Biochemist: The target is the DnaA N-terminal domain-containing protein from Calidifontibacillus erzurumensis.

Target sequence: MEKTNAKKAGTCVLYSIQKGAIDSKELQQLWTKVQNHLENQLSKQSYETWVKPTELLEINHFKRETIIAVPNEFAQDWLQSRYTKIFKEALYNVTNCCFRVIFVERKEAES

Starting nanobody, numbered sequentially: EVQLVESGGGVVQPGGSLRLSCVASRISSDDSFIAWYRQTPGNQRDWLATILYSGKTYYADSVKGRFTVSRDNAKNTVYLQMNSLRPEDTALYYCRDSDGSYWGQGTLVTVSS

Co-folded model of the target and the binder:
């Protein structure tokens, strides 16, 4: 039965996300909810290593894509190979929409 | 719970080399990694290098070309070869695996003339 995915994809609860233009406060609030969801599902170490350092840079409801900043190339590869599904599920839980997740390495932190 | 023990730190002059060891208490799975970090007083721990069970490696830009991570899976040991050491490499060095829950004591590296 294929109907449930199509129906849920059409009922995203965050309309401002659907417009593809979201202010930085709304982006931070959304990401905090996603991170809180993952914190409840993961060990403390896994959360602190893989989720806590992430930042949502962009959410595009039209393309159904999120761009998530990560601290280094190892984190990018590891999250892409191991955490894509759990991040997608967390985003679905918070937004009621299916999003692709794209991990990108952010610039090294300034001293 | 896997426990990791770091060793091999010491005092070395600028331009010198050291080899650190990270010995694990049990064999890791094919999905595992060991990563090296360092910490200076008053700062957070910085990631330096990672080696996967497969042998694939990753390096932070600050150490690329100077540090080499390697693994002996039969001995459950990972090495960090540090060359061309600089005073700014002075730090407490730690290793962690994919399953590790705690930071160990680390091994101190001091680079001074």
């Amino acid at each position: 039965m294929e109907k449930t995915n199509a129906k849920k994809a059409g009922t995203c609860v965050l309309y401002s996300i659907q417009k593809g233009a979201i202010d930085s406060k709304e982006l931070q609030q959304l990401w905090t909810k996603v991170q809180n969801h993952l914190e409840n599902q993961l060990s403390k170490q896994s959360y602190e290593t893989w989720v806590k350092p992430t930042e949502l840079l962009e959410i595009n409801h039209f393309k159904r894509e999120t761009i998530i900043a990560v601290p280094n190339e190892f984190a990018q590869d590891w999250l892409q190979s191991r955490y894509t599904k759990i991040f997608k599920e967390a985003l679905y839980n918070v937004t009621n929409c299916c999003f692709r997740v794209i991990f990108v390495e952010r610039k090294e932190a300034e001293s | 719970e896997v426990q990791l023990v770091e060793s091999g730190g010491g005092v070395v002059q600028p331009g010198g080399s050291l080899r650190l060891s990270c010995v694990a208490s049990r064999i890791s799975s094919d999905d595992s990694f060991i990563a090296w970090y360092r910490q200076t007083p008053g700062n957070q721990r910085d990631w330096l290098a990672t080696i996967l069970y497969s042998g694939k490696t990753y390096y932070a830009d600050s150490v690329k070309g100077r540090f080499t991570v390697s693994r002996d899976n039969a001995k459950n040991t990972v090495y960090l070869q540090m060359n061309s050491l600089r005073p700014e490499d002075t730090a407490l060095y730690y290793c962690r695996d994919s399953d590790g829950s705690y930071w160990g004591q680390g091994t101190l590296v001091t680079v001074s003339s």

Structural biologist: Every structure and outcome here is computed, so the effects are plausible predictions that no measurement has confirmed.

Biochemist: What happens with Y58->H, G100->T and S101->H in the binder?

Structural biologist: Y58, in CDR2, lies against the target's E73, F74 and D77, hydrogen bonding to D77. In CDR3, G100 bonds through its backbone to target Q45, which S101 grazes. Computed binding drops sharply, and the mutant finds no reliable placement. Histidine may lack tyrosine's reach, though the changes can't be separated. The starting design remains our template, the best so far.

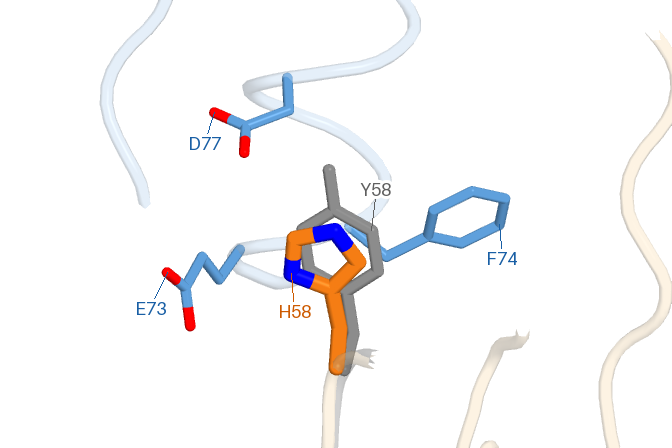
Y58->H overlaid on the template's pose near target E73, F74 and D77, with the old side chain gray, the new one orange and target residues blue. Only one of the repeated predictions is pictured each time, with dashes for its possible hydrogen bonds; only those that persist from model to model count as bonds in the text.

Biochemist: And L52->D, G100->W and S101->R?

Structural biologist: L52, in CDR2, rests on target W78, while the other two sit by target Q45. This mutant is predicted to bind far worse, with no trustworthy pose. Aspartate probably suits the aromatic surface poorly, and the bulky pair may crowd CDR3.

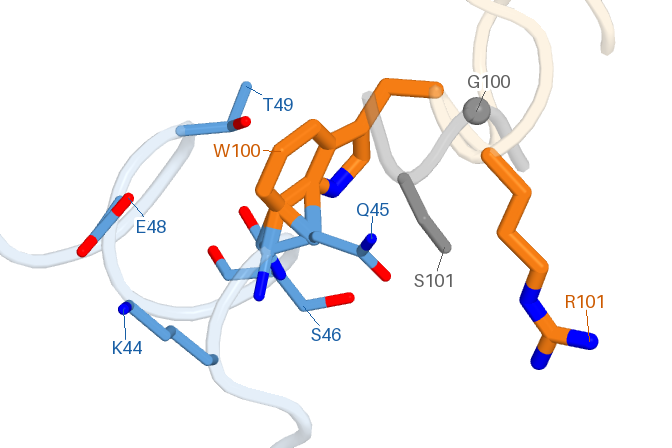
G100->W and S101->R beside target K44, Q45, S46, E48 and T49.

Biochemist: What about D31->M, L52->F and S101->F?

Structural biologist: D31, in CDR1, forms a salt bridge with target R82; L52 touches target W78, and S101 brushes Q45. Computed binding falls steeply, and the docking becomes uncertain. Methionine cannot replace the charge pairing, which may be part of the cost.

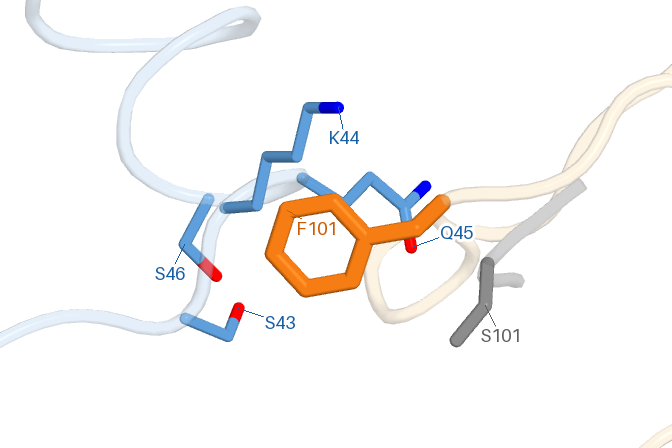
S101->F overlaid on the template's pose near target S43, K44, Q45 and S46.

Biochemist: How does F33->I fare with G100->S?

Structural biologist: F33, in CDR1, nestles against the target's W50, F74 and W78, and G100 has its backbone bond to target Q45. The pair is predicted to bind much worse and settles nowhere convincingly. Isoleucine is hydrophobic, but may fill that aromatic cluster less well than a flat ring.

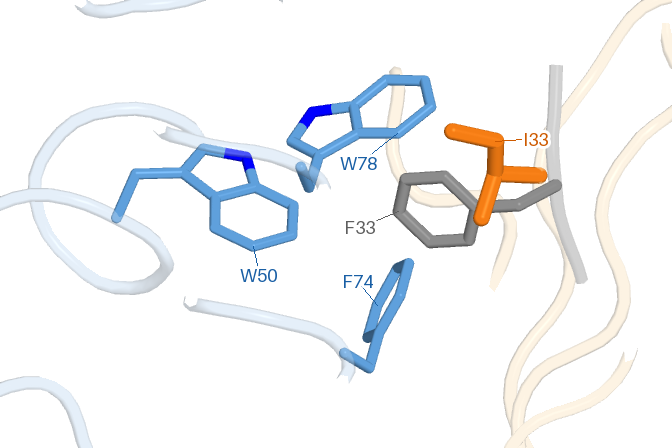
F33->I overlaid on the template's pose among target W50, F74 and W78.

Biochemist: Suppose we take L52->Y and R96->Q.

Structural biologist: L52 leans on target W78, and R96, in CDR3, just reaches target Q45. Computed binding goes up greatly, so this becomes the template. Y52 covers the target's F74 and W78 and hydrogen bonds to D77. Q96 lies against target Q45 and T49, bonding to T49. Binder A35 also meets target F74, and the backbones of binder S101 and Y102 bond to Q45. Tyrosine seems suited to an aromatic patch with an acidic edge, and glutamine may let CDR3 settle closer, but neither earns the credit alone.

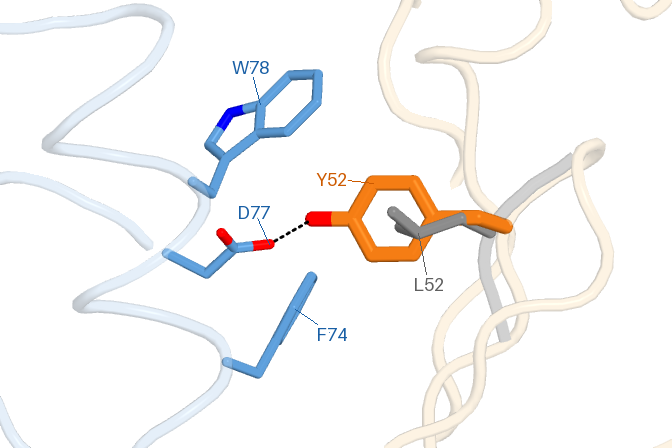
L52->Y beside target F74, D77 and W78.

Biochemist: From there, what of F33->Y, Q96->R and S101->D?

Structural biologist: F33 sits in the target's aromatic cluster, Q96 contacts target Q45 and T49, and S101 bonds backbone to backbone with Q45. Computed binding goes down a long way. Y33 keeps the ring contacts, but R96 and D101 only skim the target. Binder Y102 loses its bond to Q45, and framework W103 loses both its packing there and a hydrogen bond to target E48. The trouble seems to center on CDR3.

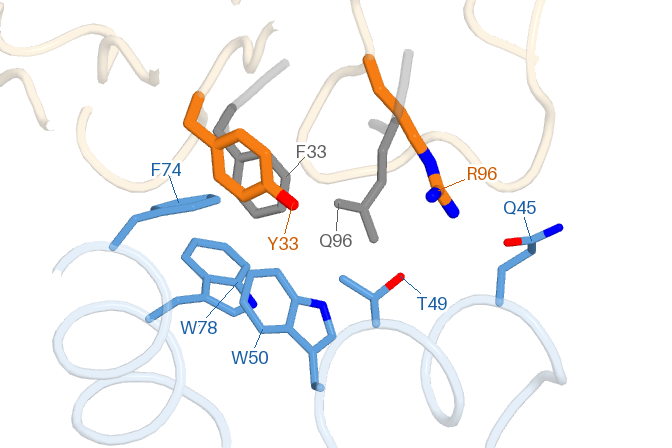
F33->Y and Q96->R with target Q45, T49, W50, F74 and W78.

Biochemist: What do Y52->E, K56->A and G100->D do?

Structural biologist: Y52 hydrogen bonds to target D77 while covering F74 and W78, and K56, also in CDR2, forms a salt bridge with D77. G100 now lightly touches target S43, Q45 and S46. The mutant is predicted to bind far worse, without a dependable pose. Removing two partners of D77 and putting a negative charge nearby is probably unfavorable.

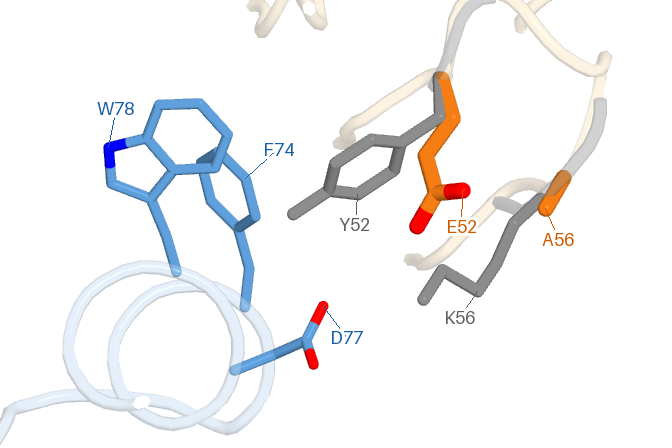
Y52->E and K56->A overlaid on the template's pose near target F74, D77 and W78.

Biochemist: And D31->Q, T50->D and G100->M?

Structural biologist: D31 pairs with target R82, T50 in CDR2 presses on target F74, and G100 skims the region around Q45. There is a large fall in computed binding, and no clear placement emerges. Likely costs are the missing salt bridge and a charge set against a hydrophobic ring.

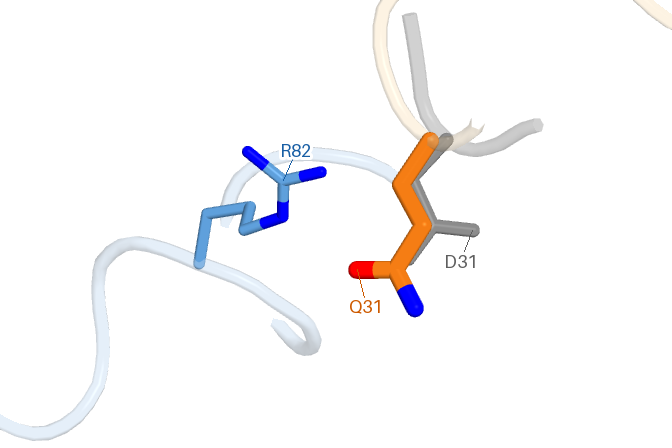
D31->Q overlaid on the template's pose beside target R82.

Biochemist: How about S29->T with Y58->Q?

Structural biologist: S29, in CDR1, has no lasting target contact, whereas Y58 spans the target's E73, F74 and D77. Computed binding drops heavily, leaving the pose unresolved. I suspect position 58: glutamine can hydrogen bond, but lacks the broad ring for packing.

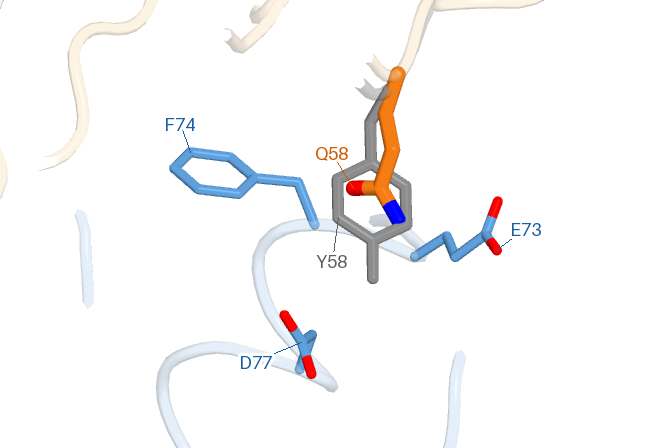
Y58->Q overlaid on the template's pose near target E73, F74 and D77.

Biochemist: What comes of F33->Y, G100->N and S101->L?

Structural biologist: F33 meets the target's three aromatics, G100 grazes the Q45 region, and S101 bonds to that residue's backbone. This mutant is predicted to bind worse. Y33 again keeps its contacts, while N100 has no steady partner. L101 packs against target Q45 and S46, and binder Y102 against Q45, but both lack the earlier backbone bonds, and Q96 loses its packing. The new contacts apparently don't compensate.

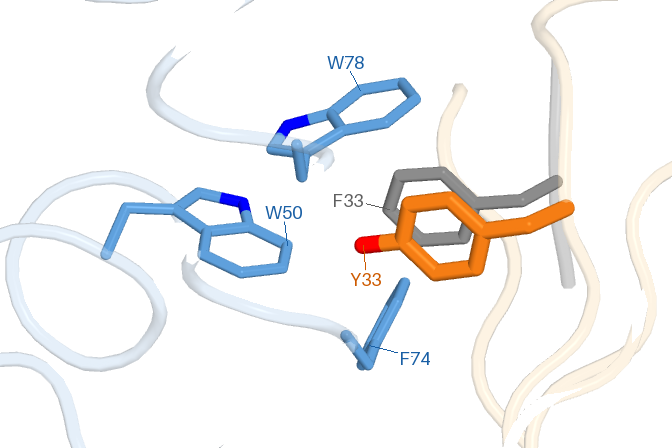
F33->Y among target W50, F74 and W78.

Biochemist: And if the changes are D31->Y, Q96->M and S101->N?

Structural biologist: D31 bridges to target R82, Q96 bonds to target T49, and S101 to the Q45 backbone. Computed binding goes down. Y31 lies on R82 and M96 on T49, without the polar links. N101 contacts Q45 and hydrogen bonds to target S46 and W50, but binder W103 loses its bond to E48. The original polar interactions seem worth more than their replacements.

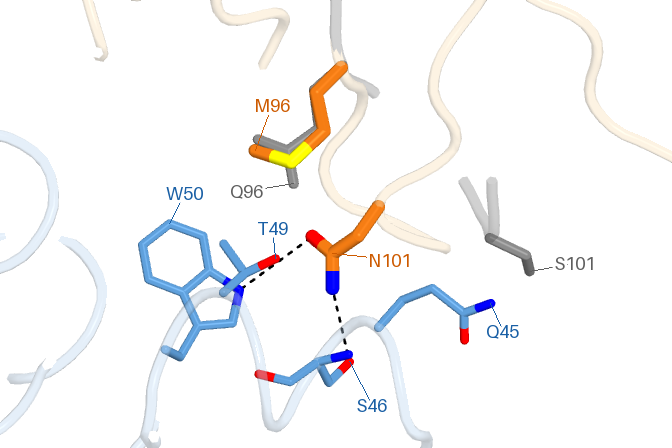
S101->N and Q96->M near target Q45, S46, T49 and W50, with the template overlaid on the mutant's pose.

Biochemist: What about D31->N, S98->N and S101->Y?

Structural biologist: D31 and S101 hold target R82 and Q45, respectively, and S98, in CDR3, rests on target W78. Predicted binding is much worse. N98 still meets W78, but neutral N31 only brushes W78 and R82, and Y101 lies on target S43. Binder Q96 stops packing against T49, and W103 releases E48. Losing the charge pair while disturbing CDR3 may explain it.

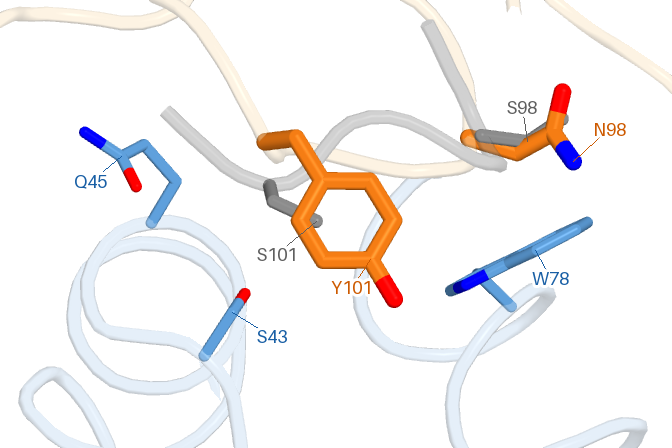
S101->Y and S98->N with target S43, Q45 and W78.

Biochemist: How does D30->E with Y52->I turn out?

Structural biologist: D30, in CDR1, has no stable target partner; Y52 engages target F74, W78 and D77. Computed binding declines. E30 just reaches target R82, while I52 hardly meets the two rings and cannot bond to D77. Binder A35 and S98 lose their packing too, suggesting that tyrosine helps seat the surrounding surface.

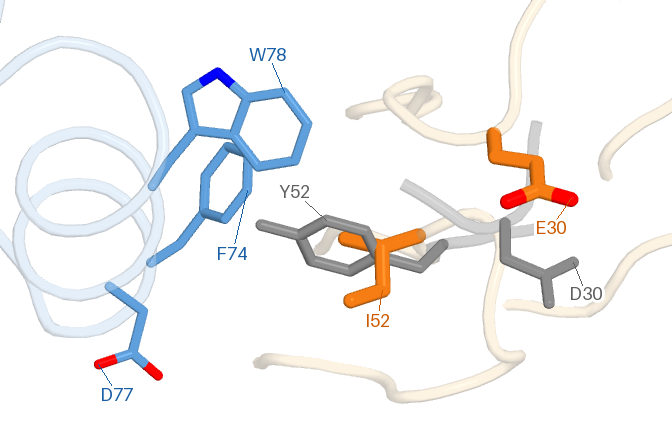
Y52->I and D30->E, shown with target F74, D77 and W78.

Biochemist: And Y52->F with Q96->R?

Structural biologist: Y52 offers its ring to target F74 and W78 and its hydroxyl to D77, while Q96 contacts target Q45 and T49. The pair is predicted to bind worse. F52 keeps the packing without the hydrogen bond. R96 still touches Q45 and bonds to T49, yet binder S101, Y102 and W103 lose their holds on Q45. Either the missing hydroxyl or the longer arginine could be responsible.

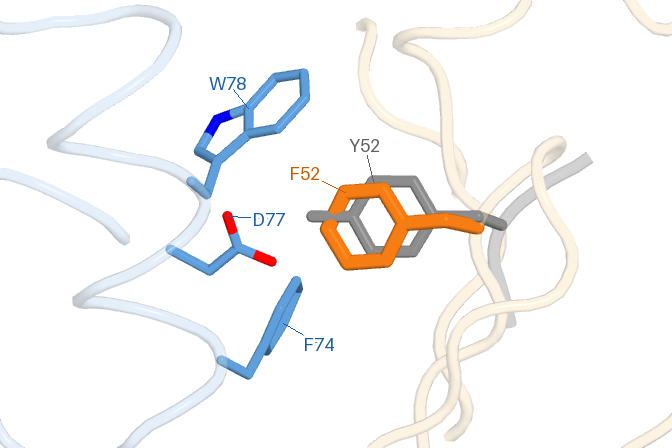
Y52->F beside target F74, D77 and W78.

Biochemist: What happens with S28->L, Y52->T and Q96->R?

Structural biologist: S28, in CDR1, makes no regular target contact. Y52 sits on the target's aromatic patch, and Q96 by target Q45 and T49. Computed binding plunges, with no credible pose. Threonine is probably too short to stand in for tyrosine, and arginine may again unsettle CDR3.

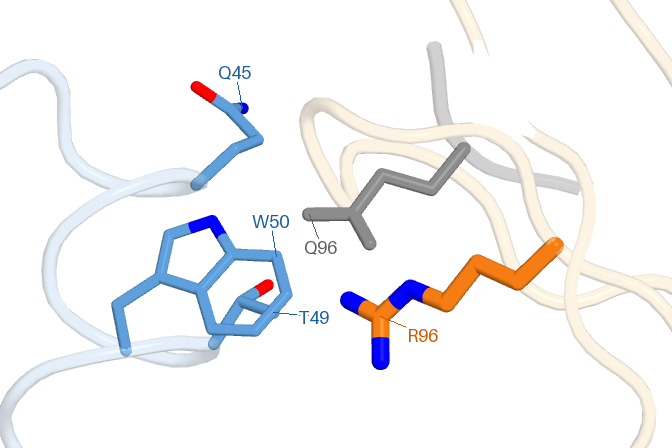
Q96->R near target Q45, T49 and W50.

Biochemist: What of Q96->S and S101->T?

Structural biologist: Q96 reaches target Q45 and T49, and S101 shares a backbone bond with Q45. This mutant is predicted to bind far worse. S96 has no persistent contact, T101 only grazes Q45, and binder W103 loses its bond to target E48. Serine likely falls short, and threonine's branch may shift the loop.

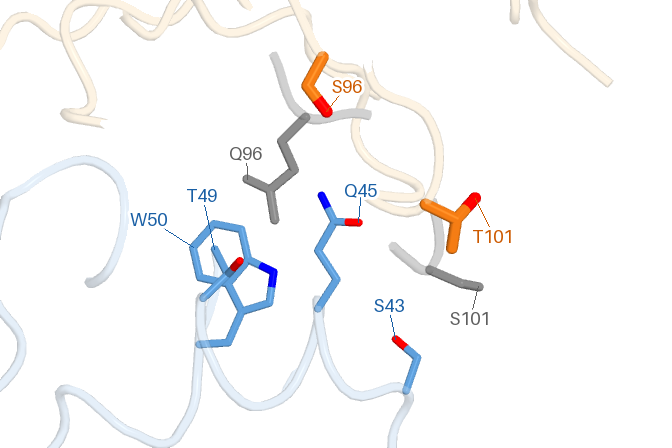
Q96->S and S101->T with target S43, Q45, T49 and W50.

Biochemist: And D97->E, G100->T and Y102->N?

Structural biologist: All are in CDR3. D97 and G100 lightly touch target Q45, and Y102 bonds to it through its backbone. Computed binding goes up, making this the template. T100 hydrogen bonds to Q45, though E97 has no steady contact, N102 only brushes Q45, and Q96 loses its packing on target T49. The new bond may help, but the contacts don't fully explain the gain, and G100->T also appeared in an earlier mutant that fared badly.

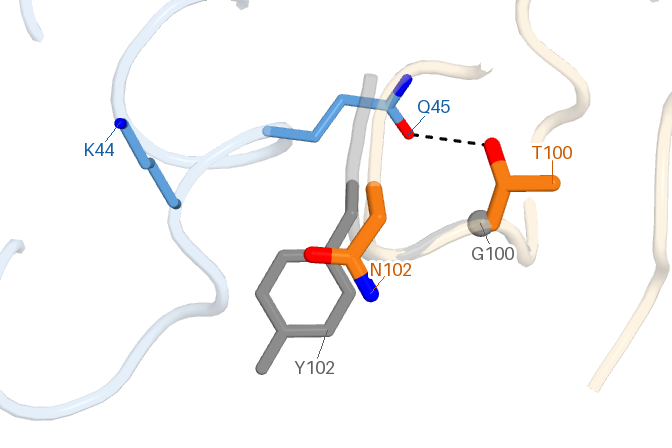
G100->T and Y102->N beside target K44 and Q45.

Biochemist: Which design is best overall?

Structural biologist: That one, carrying L52->Y, R96->Q, D97->E, G100->T and Y102->N. It is predicted to bind far better than the start, with a confidently modelled interface.

Its sequence is: EVQLVESGGGVVQPGGSLRLSCVASRISSDDSFIAWYRQTPGNQRDWLATIYYSGKTYYADSVKGRFTVSRDNAKNTVYLQMNSLRPEDTALYYCQESDTSNWGQGTLVTVSS

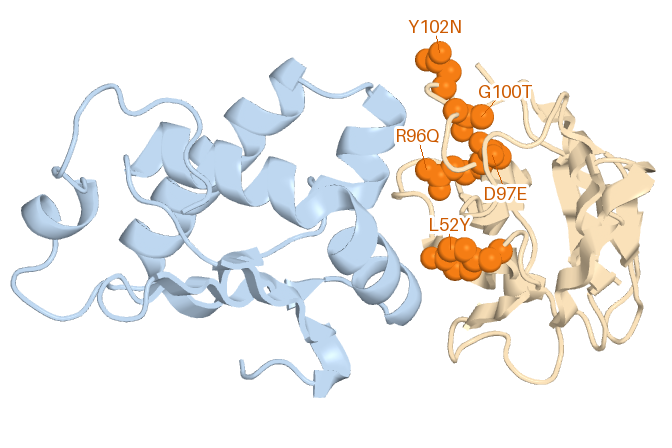
The whole final complex, with the target pale blue, the binder pale orange and side chains that differ from the start as orange spheres.

Biochemist: So what does this target want from a binder?

Structural biologist: The predictions favor covering the target's W50, F74 and W78 with aromatic rings at binder positions 33, 52 and 58, supported by A35, W47, T50 and S98. Tyrosine suits 52 and 58, where it also bonds to target D77. Complementary charges line the edges: binder K56 with D77, D31 with target R82, and framework D61 with target K107.

Around target Q45 and T49, they favor neutral polar residues in CDR3: glutamine at 96, threonine at 100 and serine at 101, with binder W103 packing on Q45.

They argue against acids at 50 or 52, losing the rings at 33, 52 or 58, removing the charge at 31, arginine at 96, and anything larger than serine at 101. Since every mutant combines changes, these preferences for single positions remain inferences.